Client: My target is protein moxZ from Paracoccus, possibly just one domain of it.

The target sequence: MAPADAAPDWLEVEDPRTPEAFLAGASGLPAAQLAPSLATLTAHYRESPRMIANRVLQLWREYPDVSLDRMMADLVPPADAPQQSLGPVAQQYRVLRDRGADHAEALAGARGGAGR

My starting 70-residue minibinder: SSEEEYEREYRELRREMEEELRREDSRQLRKMFRDFKQDMGVARARGDYEEIREVLEDYRELFENYKRNQ

Computed backbone of the complex, before any changes:
Amino acid sequence: MAPADAAPDWLEVEDPRTPEAFLAGASGLPAAQLAPSLATLTAHYRESPRMIANRVLQLWREYPDVSLDRMMADLVPPADAPQQSLGPVAQQYRVLRDRGADHAEALAGARGGAGR
Amino acid sequence: SSEEEYEREYRELRREMEEELRREDSRQLRKMFRDFKQDMGVARARGDYEEIREVLEDYRELFENYKRNQ
């Protein structure tokens, strides 16, 4: 689903905005609030901050029943999780939500496969 | 070269996903393909070959799992 009017913004490589400024503009939340959340995700996932910002914004736009700041906080893996990629986590989250799981169920299934 | 190898793998995976989308219009696959193109776009523009390899590996695995479970 990507009609031109409904397509989420994304931070293209040539865009001079920082990832946190991009998220702030898209969400209305202050960049100062979003920056620590983005830094935490970047510390746990292999992707660059720009890639992470694009993914979390797209997930939030697809599942707006959860606020962006809550989505970002809930995507932080457990401290003992092996380093992983956010892309696969996001895709599994979508699969579970499309099958009827709520946010908490989908997130638990997406982060570890073992549940939480 | 590694660069040529990764470019070939990118084109191959992209082509395979496009073919599957033409065979079956799937929201899951459309979002996977969109994310793949976005992440590859960033990684390729940065010239970060470790990141390119990781994106290719991640999305190859996701695509193969999608095909097994459809």

Where does it sit?

Consultant: Its second and third helices lie across a mostly helical target surface that includes M51, R55, E62, P88, Q91 and R94, bordered by loop residues W10 and V13. All structures and outcomes here are computed predictions, untested by experiment.

Client: I'll compare each binder mutant with the baseline, the best design so far. In helix 2, M32 packs against target Q91, while D39 touches target M51 and forms a salt bridge with R55. Is M32I/D39E a downgrade?

Consultant: Yes, a large predicted downgrade. The binder docks differently. E39 still pairs with target R55 but leaves M51, and I32 only grazes Q91. Either mutation could be responsible.

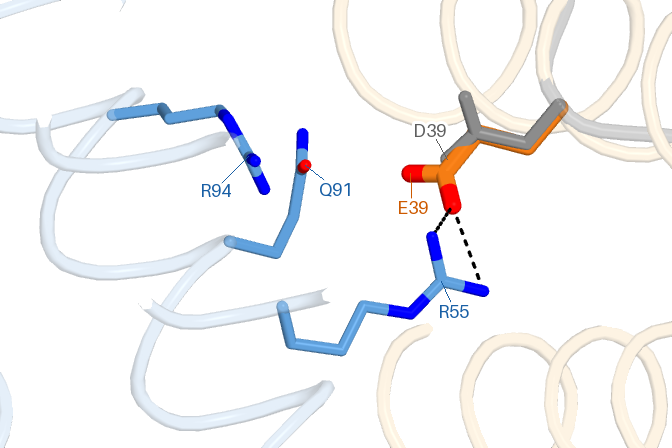
D39E near target R55, Q91 and R94, with the old binder overlaid on the new pose; old side chains are gray, new ones orange and target residues blue. Throughout, dashed lines are the polar contacts of just the one model drawn; some don't hold up in repeat predictions, and the text doesn't count them.

Client: V42, also in helix 2, rests on target R50 and M51. Does V42I tend to improve or spoil binding?

Consultant: It is predicted to improve it, so V42I joins the baseline. Isoleucine keeps both partners, and its extra carbon probably fills this greasy patch better, although binder Q38 loses a hydrogen bond to target Q58.

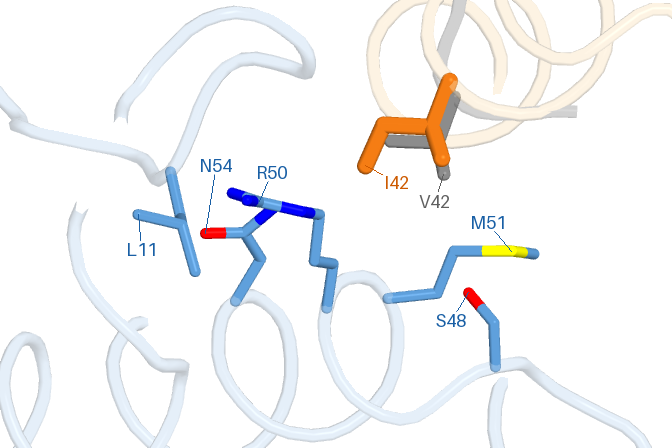
V42I among target L11, S48, R50, M51 and N54.

Client: M32 lies against target Q91, and E54 in helix 3 just brushes target R46. What's the likely effect of M32L/E54R?

Consultant: Likely no real change. L32 keeps the Q91 contact, and R54 packs against target R46 and E47. Binder R34 gains contact with target Q58, while binder Q28 loses its backbone hydrogen bond to Q91, so gains and losses may cancel.

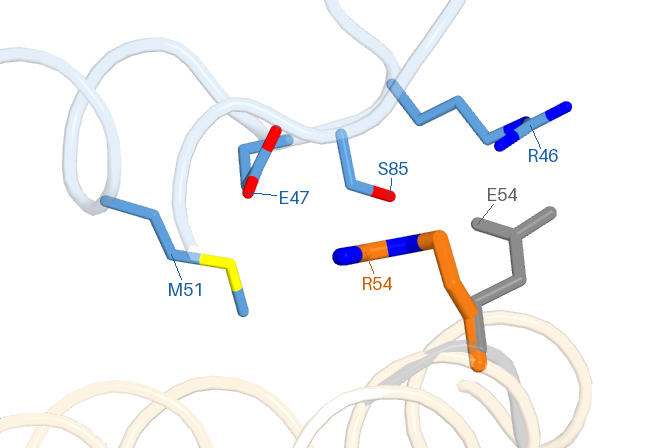
E54R beside target R46, E47, M51 and S85.

Client: R27 in helix 2 forms a salt bridge with target D98, and I42 covers target R50 and M51. Does R27Y/I42V at least match the baseline?

Consultant: No, it is predicted to fall far short, with no reliable docking. The starting design docks with valine at 42, so suspicion falls on tyrosine, which cannot supply arginine's positive charge.

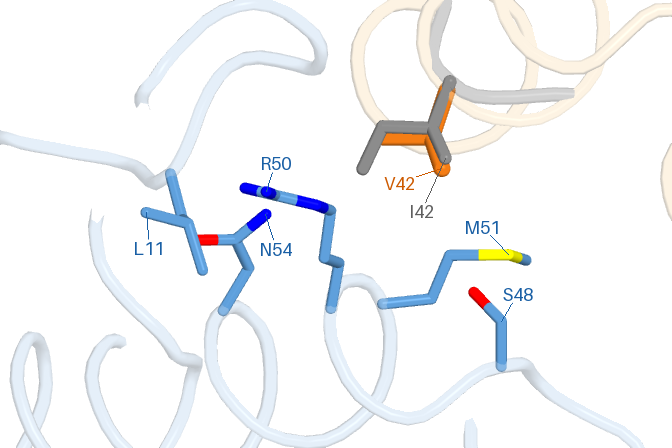
I42V overlaid on the earlier pose, with target L11, S48, R50, M51 and N54.

Client: R27 pairs with target D98, and Q38 in helix 2 touches target W10 and hydrogen-bonds to R55. Is R27K/Q38M a gain-of-binding mutant?

Consultant: No, it loses a lot of predicted binding. K27 hardly reaches D98, and M38 contacts target W10 and Q58 without the R55 hydrogen bond. Both polar links suffer, so I can't separate their effects.

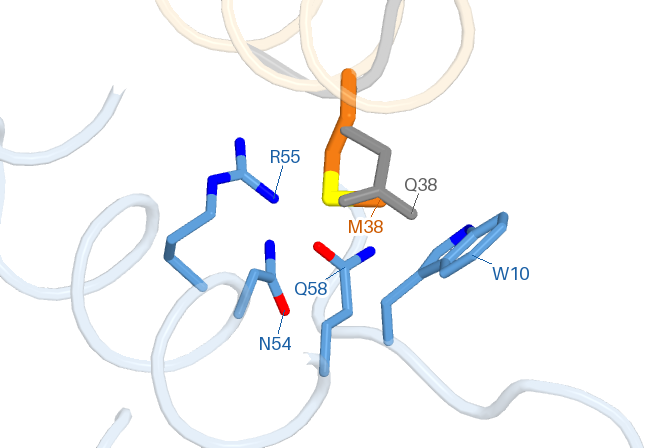
Q38M with target W10, N54, R55 and Q58.

Client: D39 bridges to target R55 and touches M51, but sits near the like-charged E47. Should D39W be considered a downgrade?

Consultant: Yes, a severe one in the predictions. The binder adopts another pose, with W39 against target Q58. Since the mutant carrying E39 also moves, this spot may need a short acid.

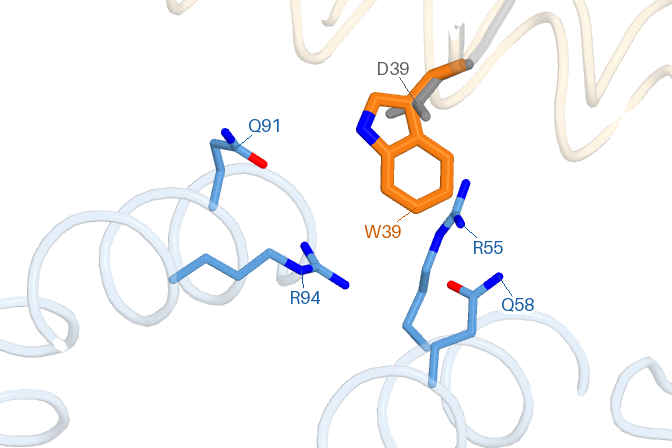
D39W with target R55, Q58, Q91 and R94, the old binder overlaid on the new pose.

Client: A45 in helix 2 touches target V13. Would A45R help or hurt?

Consultant: It seems to do neither in the predictions. R45 keeps V13 and adds a salt bridge to target E14. Exposed salt bridges often earn little, because water competes for both charges.

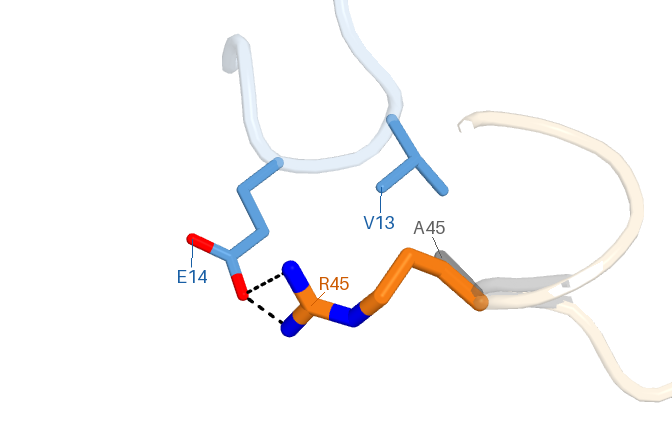
A45R beside target V13 and E14.

Client: Q38 lies on target W10 and hydrogen-bonds to R55. What should I expect from Q38F?

Consultant: Likely a large loss in binding. The ring packs against target W10, E12 and N54 but, like methionine, drops the R55 hydrogen bond. Extra packing apparently cannot replace that polar link.

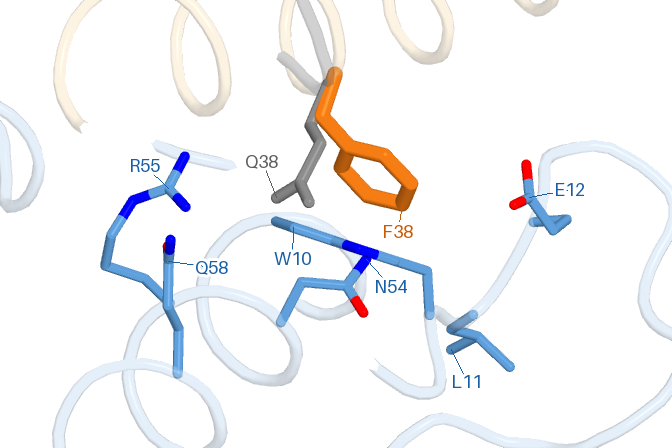
Q38F among target W10, L11, E12, N54, R55 and Q58.

Client: K31 in helix 2 lies against target E62 and R94, forming a salt bridge with E62. Is K31Y at least as good as the baseline?

Consultant: Yes, it is predicted to match it. Tyrosine packs against both residues without the salt bridge, suggesting that the charge is dispensable.

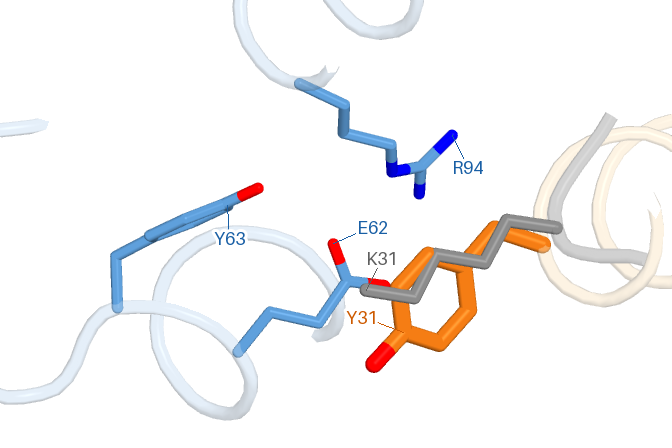
K31Y with target E62, Y63 and R94.

Client: D58 in helix 3 hydrogen-bonds to target S85 and touches P88, close to the acidic E47. Does D58R gain binding?

Consultant: No, predicted binding drops sharply, and no dependable pose emerges. Reversing the charge might seem to suit E47, but arginine probably sacrifices the S85 bond and crowds the spot.

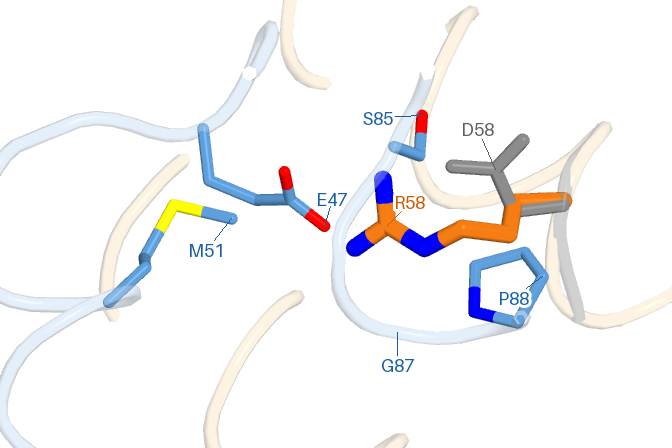
D58R overlaid on the earlier pose, with target E47, M51, S85, G87 and P88.

Client: R22 in helix 1 has no lasting target contact, while K31 touches target E62 and R94. Is R22E/K31Y a step down?

Consultant: No, essentially a lateral move in the predictions. Y31 packs as it does alone, and E22 stays off the interface, so position 22 appears to matter little.

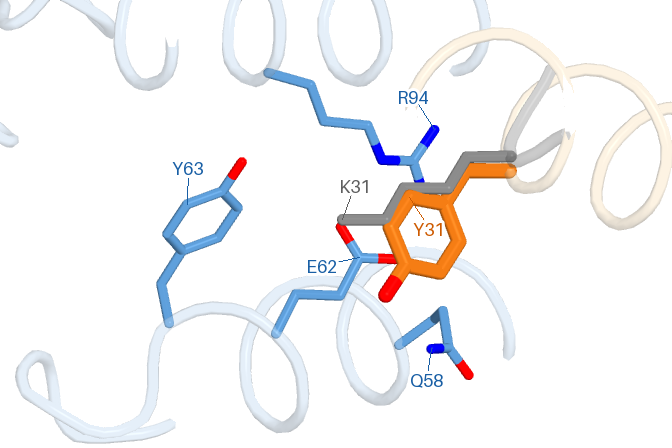
K31Y with target Q58, E62, Y63 and R94.

Client: R34 in helix 2 pairs with target E62 but sits near the positive R94. Does R34Q improve or spoil binding?

Consultant: Neither, as modelled. Q34 only skims target Q58, but binder R27 picks up a salt bridge to E62 and a hydrogen bond to Y63, which may compensate.

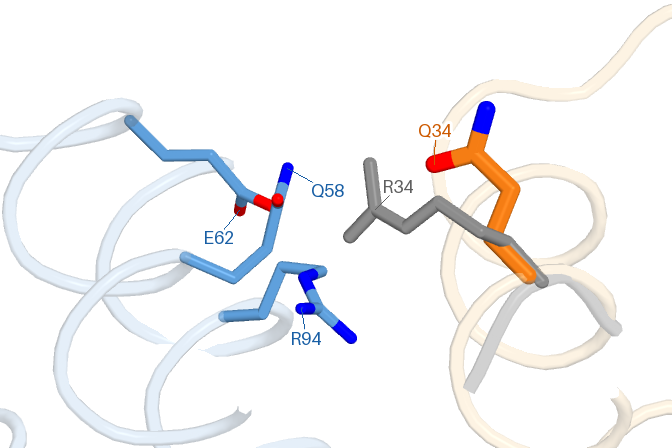
R34Q near target Q58, E62 and R94.

Client: Given K31's contacts with target E62 and R94, what's the likely effect of K31D?

Consultant: Likely no real change. Aspartate sits uncomfortably near E62 but forms a salt bridge with R94. Lying between opposite charges, this position can apparently partner either.

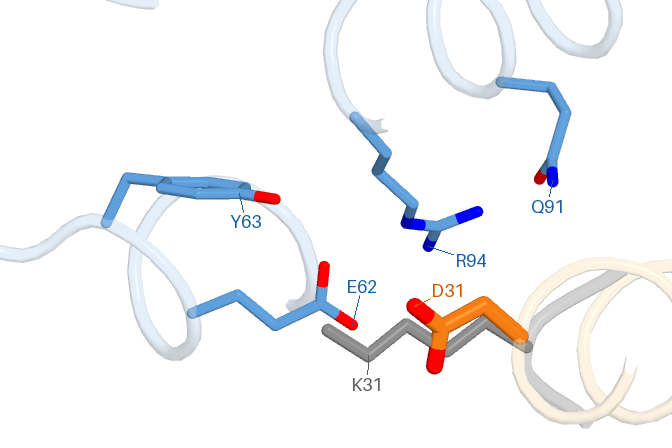
K31D with target E62, Y63, Q91 and R94.

Client: R34 pairs with target E62. Its neighbor D35 bridges to target R55 and R94 and makes a backbone hydrogen bond with R55. Does R34K/D35S reach the baseline's level?

Consultant: No, it is predicted to fall well below. The pose changes, K34 has no stable partner, and S35 barely meets target Q91. Since R34Q is tolerated, I suspect the loss of the acid between two arginines, though D35S is not tested alone.

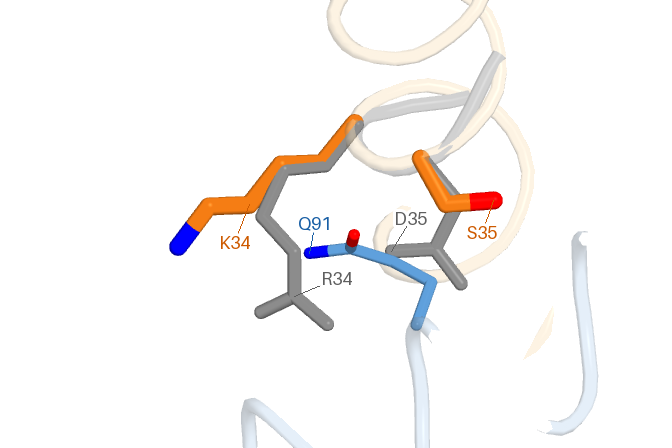
R34K/D35S with target Q91, the old binder overlaid on the new pose.

Client: Binder R46 in helix 2 has no consistent contact, and E54 grazes the target's own R46. Is R46M/E54D a gain-of-binding mutant?

Consultant: No, it shows a large predicted loss. The pose shifts: M46 touches target N54 and makes a backbone hydrogen bond with V13, while D54 meets M51. Binder K31 loses target E62, and Q28 loses its bond to Q91. The original contacts don't explain why these peripheral mutations move the binder.

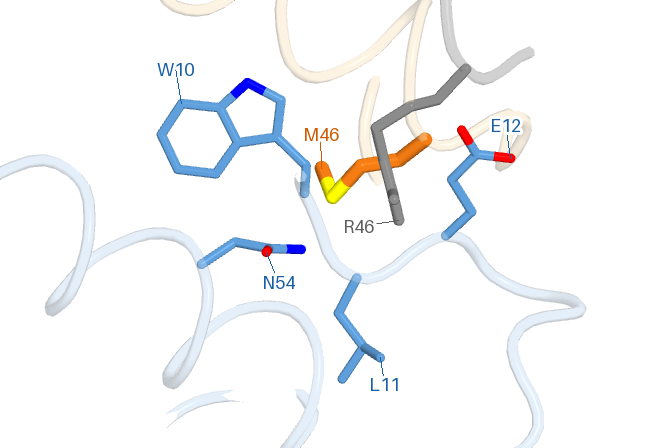
R46M with target W10, L11, E12 and N54, the old binder overlaid on the new pose.

Client: R34 bridges to target E62, and E51 in helix 3 packs against target M51. Is R34L/E51D a downgrade?

Consultant: Yes, a steep predicted downgrade, with no convincing docked arrangement. Leucine may suit its charged surroundings poorly, or aspartate may be too short to cover M51.

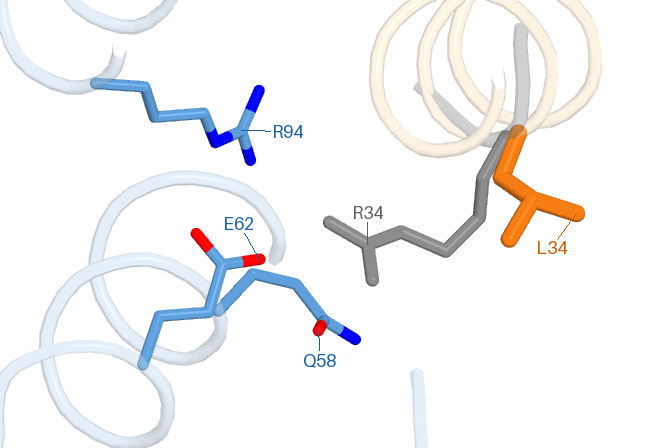
R34L overlaid on the earlier pose, with target Q58, E62 and R94.

Client: K31 contacts target E62 and R94, and A45 touches V13. Does K31L/A45G tend to improve or spoil binding?

Consultant: It is predicted to improve it, and becomes the baseline. L31 packs against E62 and R94. G45 hardly touches V13, which binder I42 now reaches, and binder R27 gains E62 and Y63. A closer fit may be the reason, but neither mutation can be credited alone.

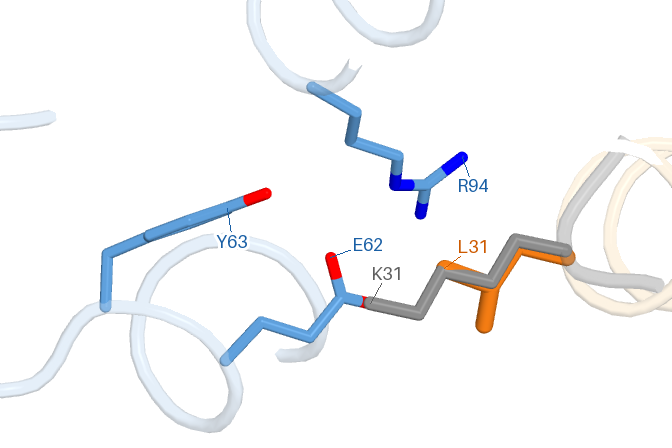
K31L with target E62, Y63 and R94.

Client: Which design is best overall?

Consultant: The one carrying K31L/V42I/A45G, predicted to bind far better than the start, with a confidently modelled interface.

Its sequence: SSEEEYEREYRELRREMEEELRREDSRQLRLMFRDFKQDMGIARGRGDYEEIREVLEDYRELFENYKRNQ

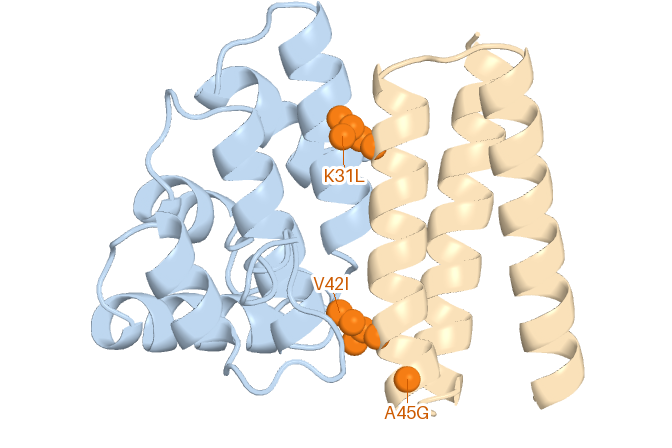
The final complex, with the target pale blue, the binder pale orange and side chains that differ from the start as orange spheres.

Client: So what does this target want from a binder?

Consultant: The predictions favor a polar core on helix 2: aspartates at 35 and 39 and glutamine at 38, all engaging target R55, with D35 also reaching R94. Beside it they favor isoleucine at 42, against target W10, V13, R50 and M51, and arginine at 27 for target E62, Y63 and D98.

On helix 3, they favor keeping D58 against target S85 and P88, and probably E51 against M51. Binder Q28, M32 and L62 cover target Q91. Positions 31 and 45 are permissive, with leucine and glycine the best predicted pairing, and 34 accepts glutamine.

They argue against bulky replacements at 38, 39 and 58, and against trading the core's hydrogen bonds and salt bridges for extra packing.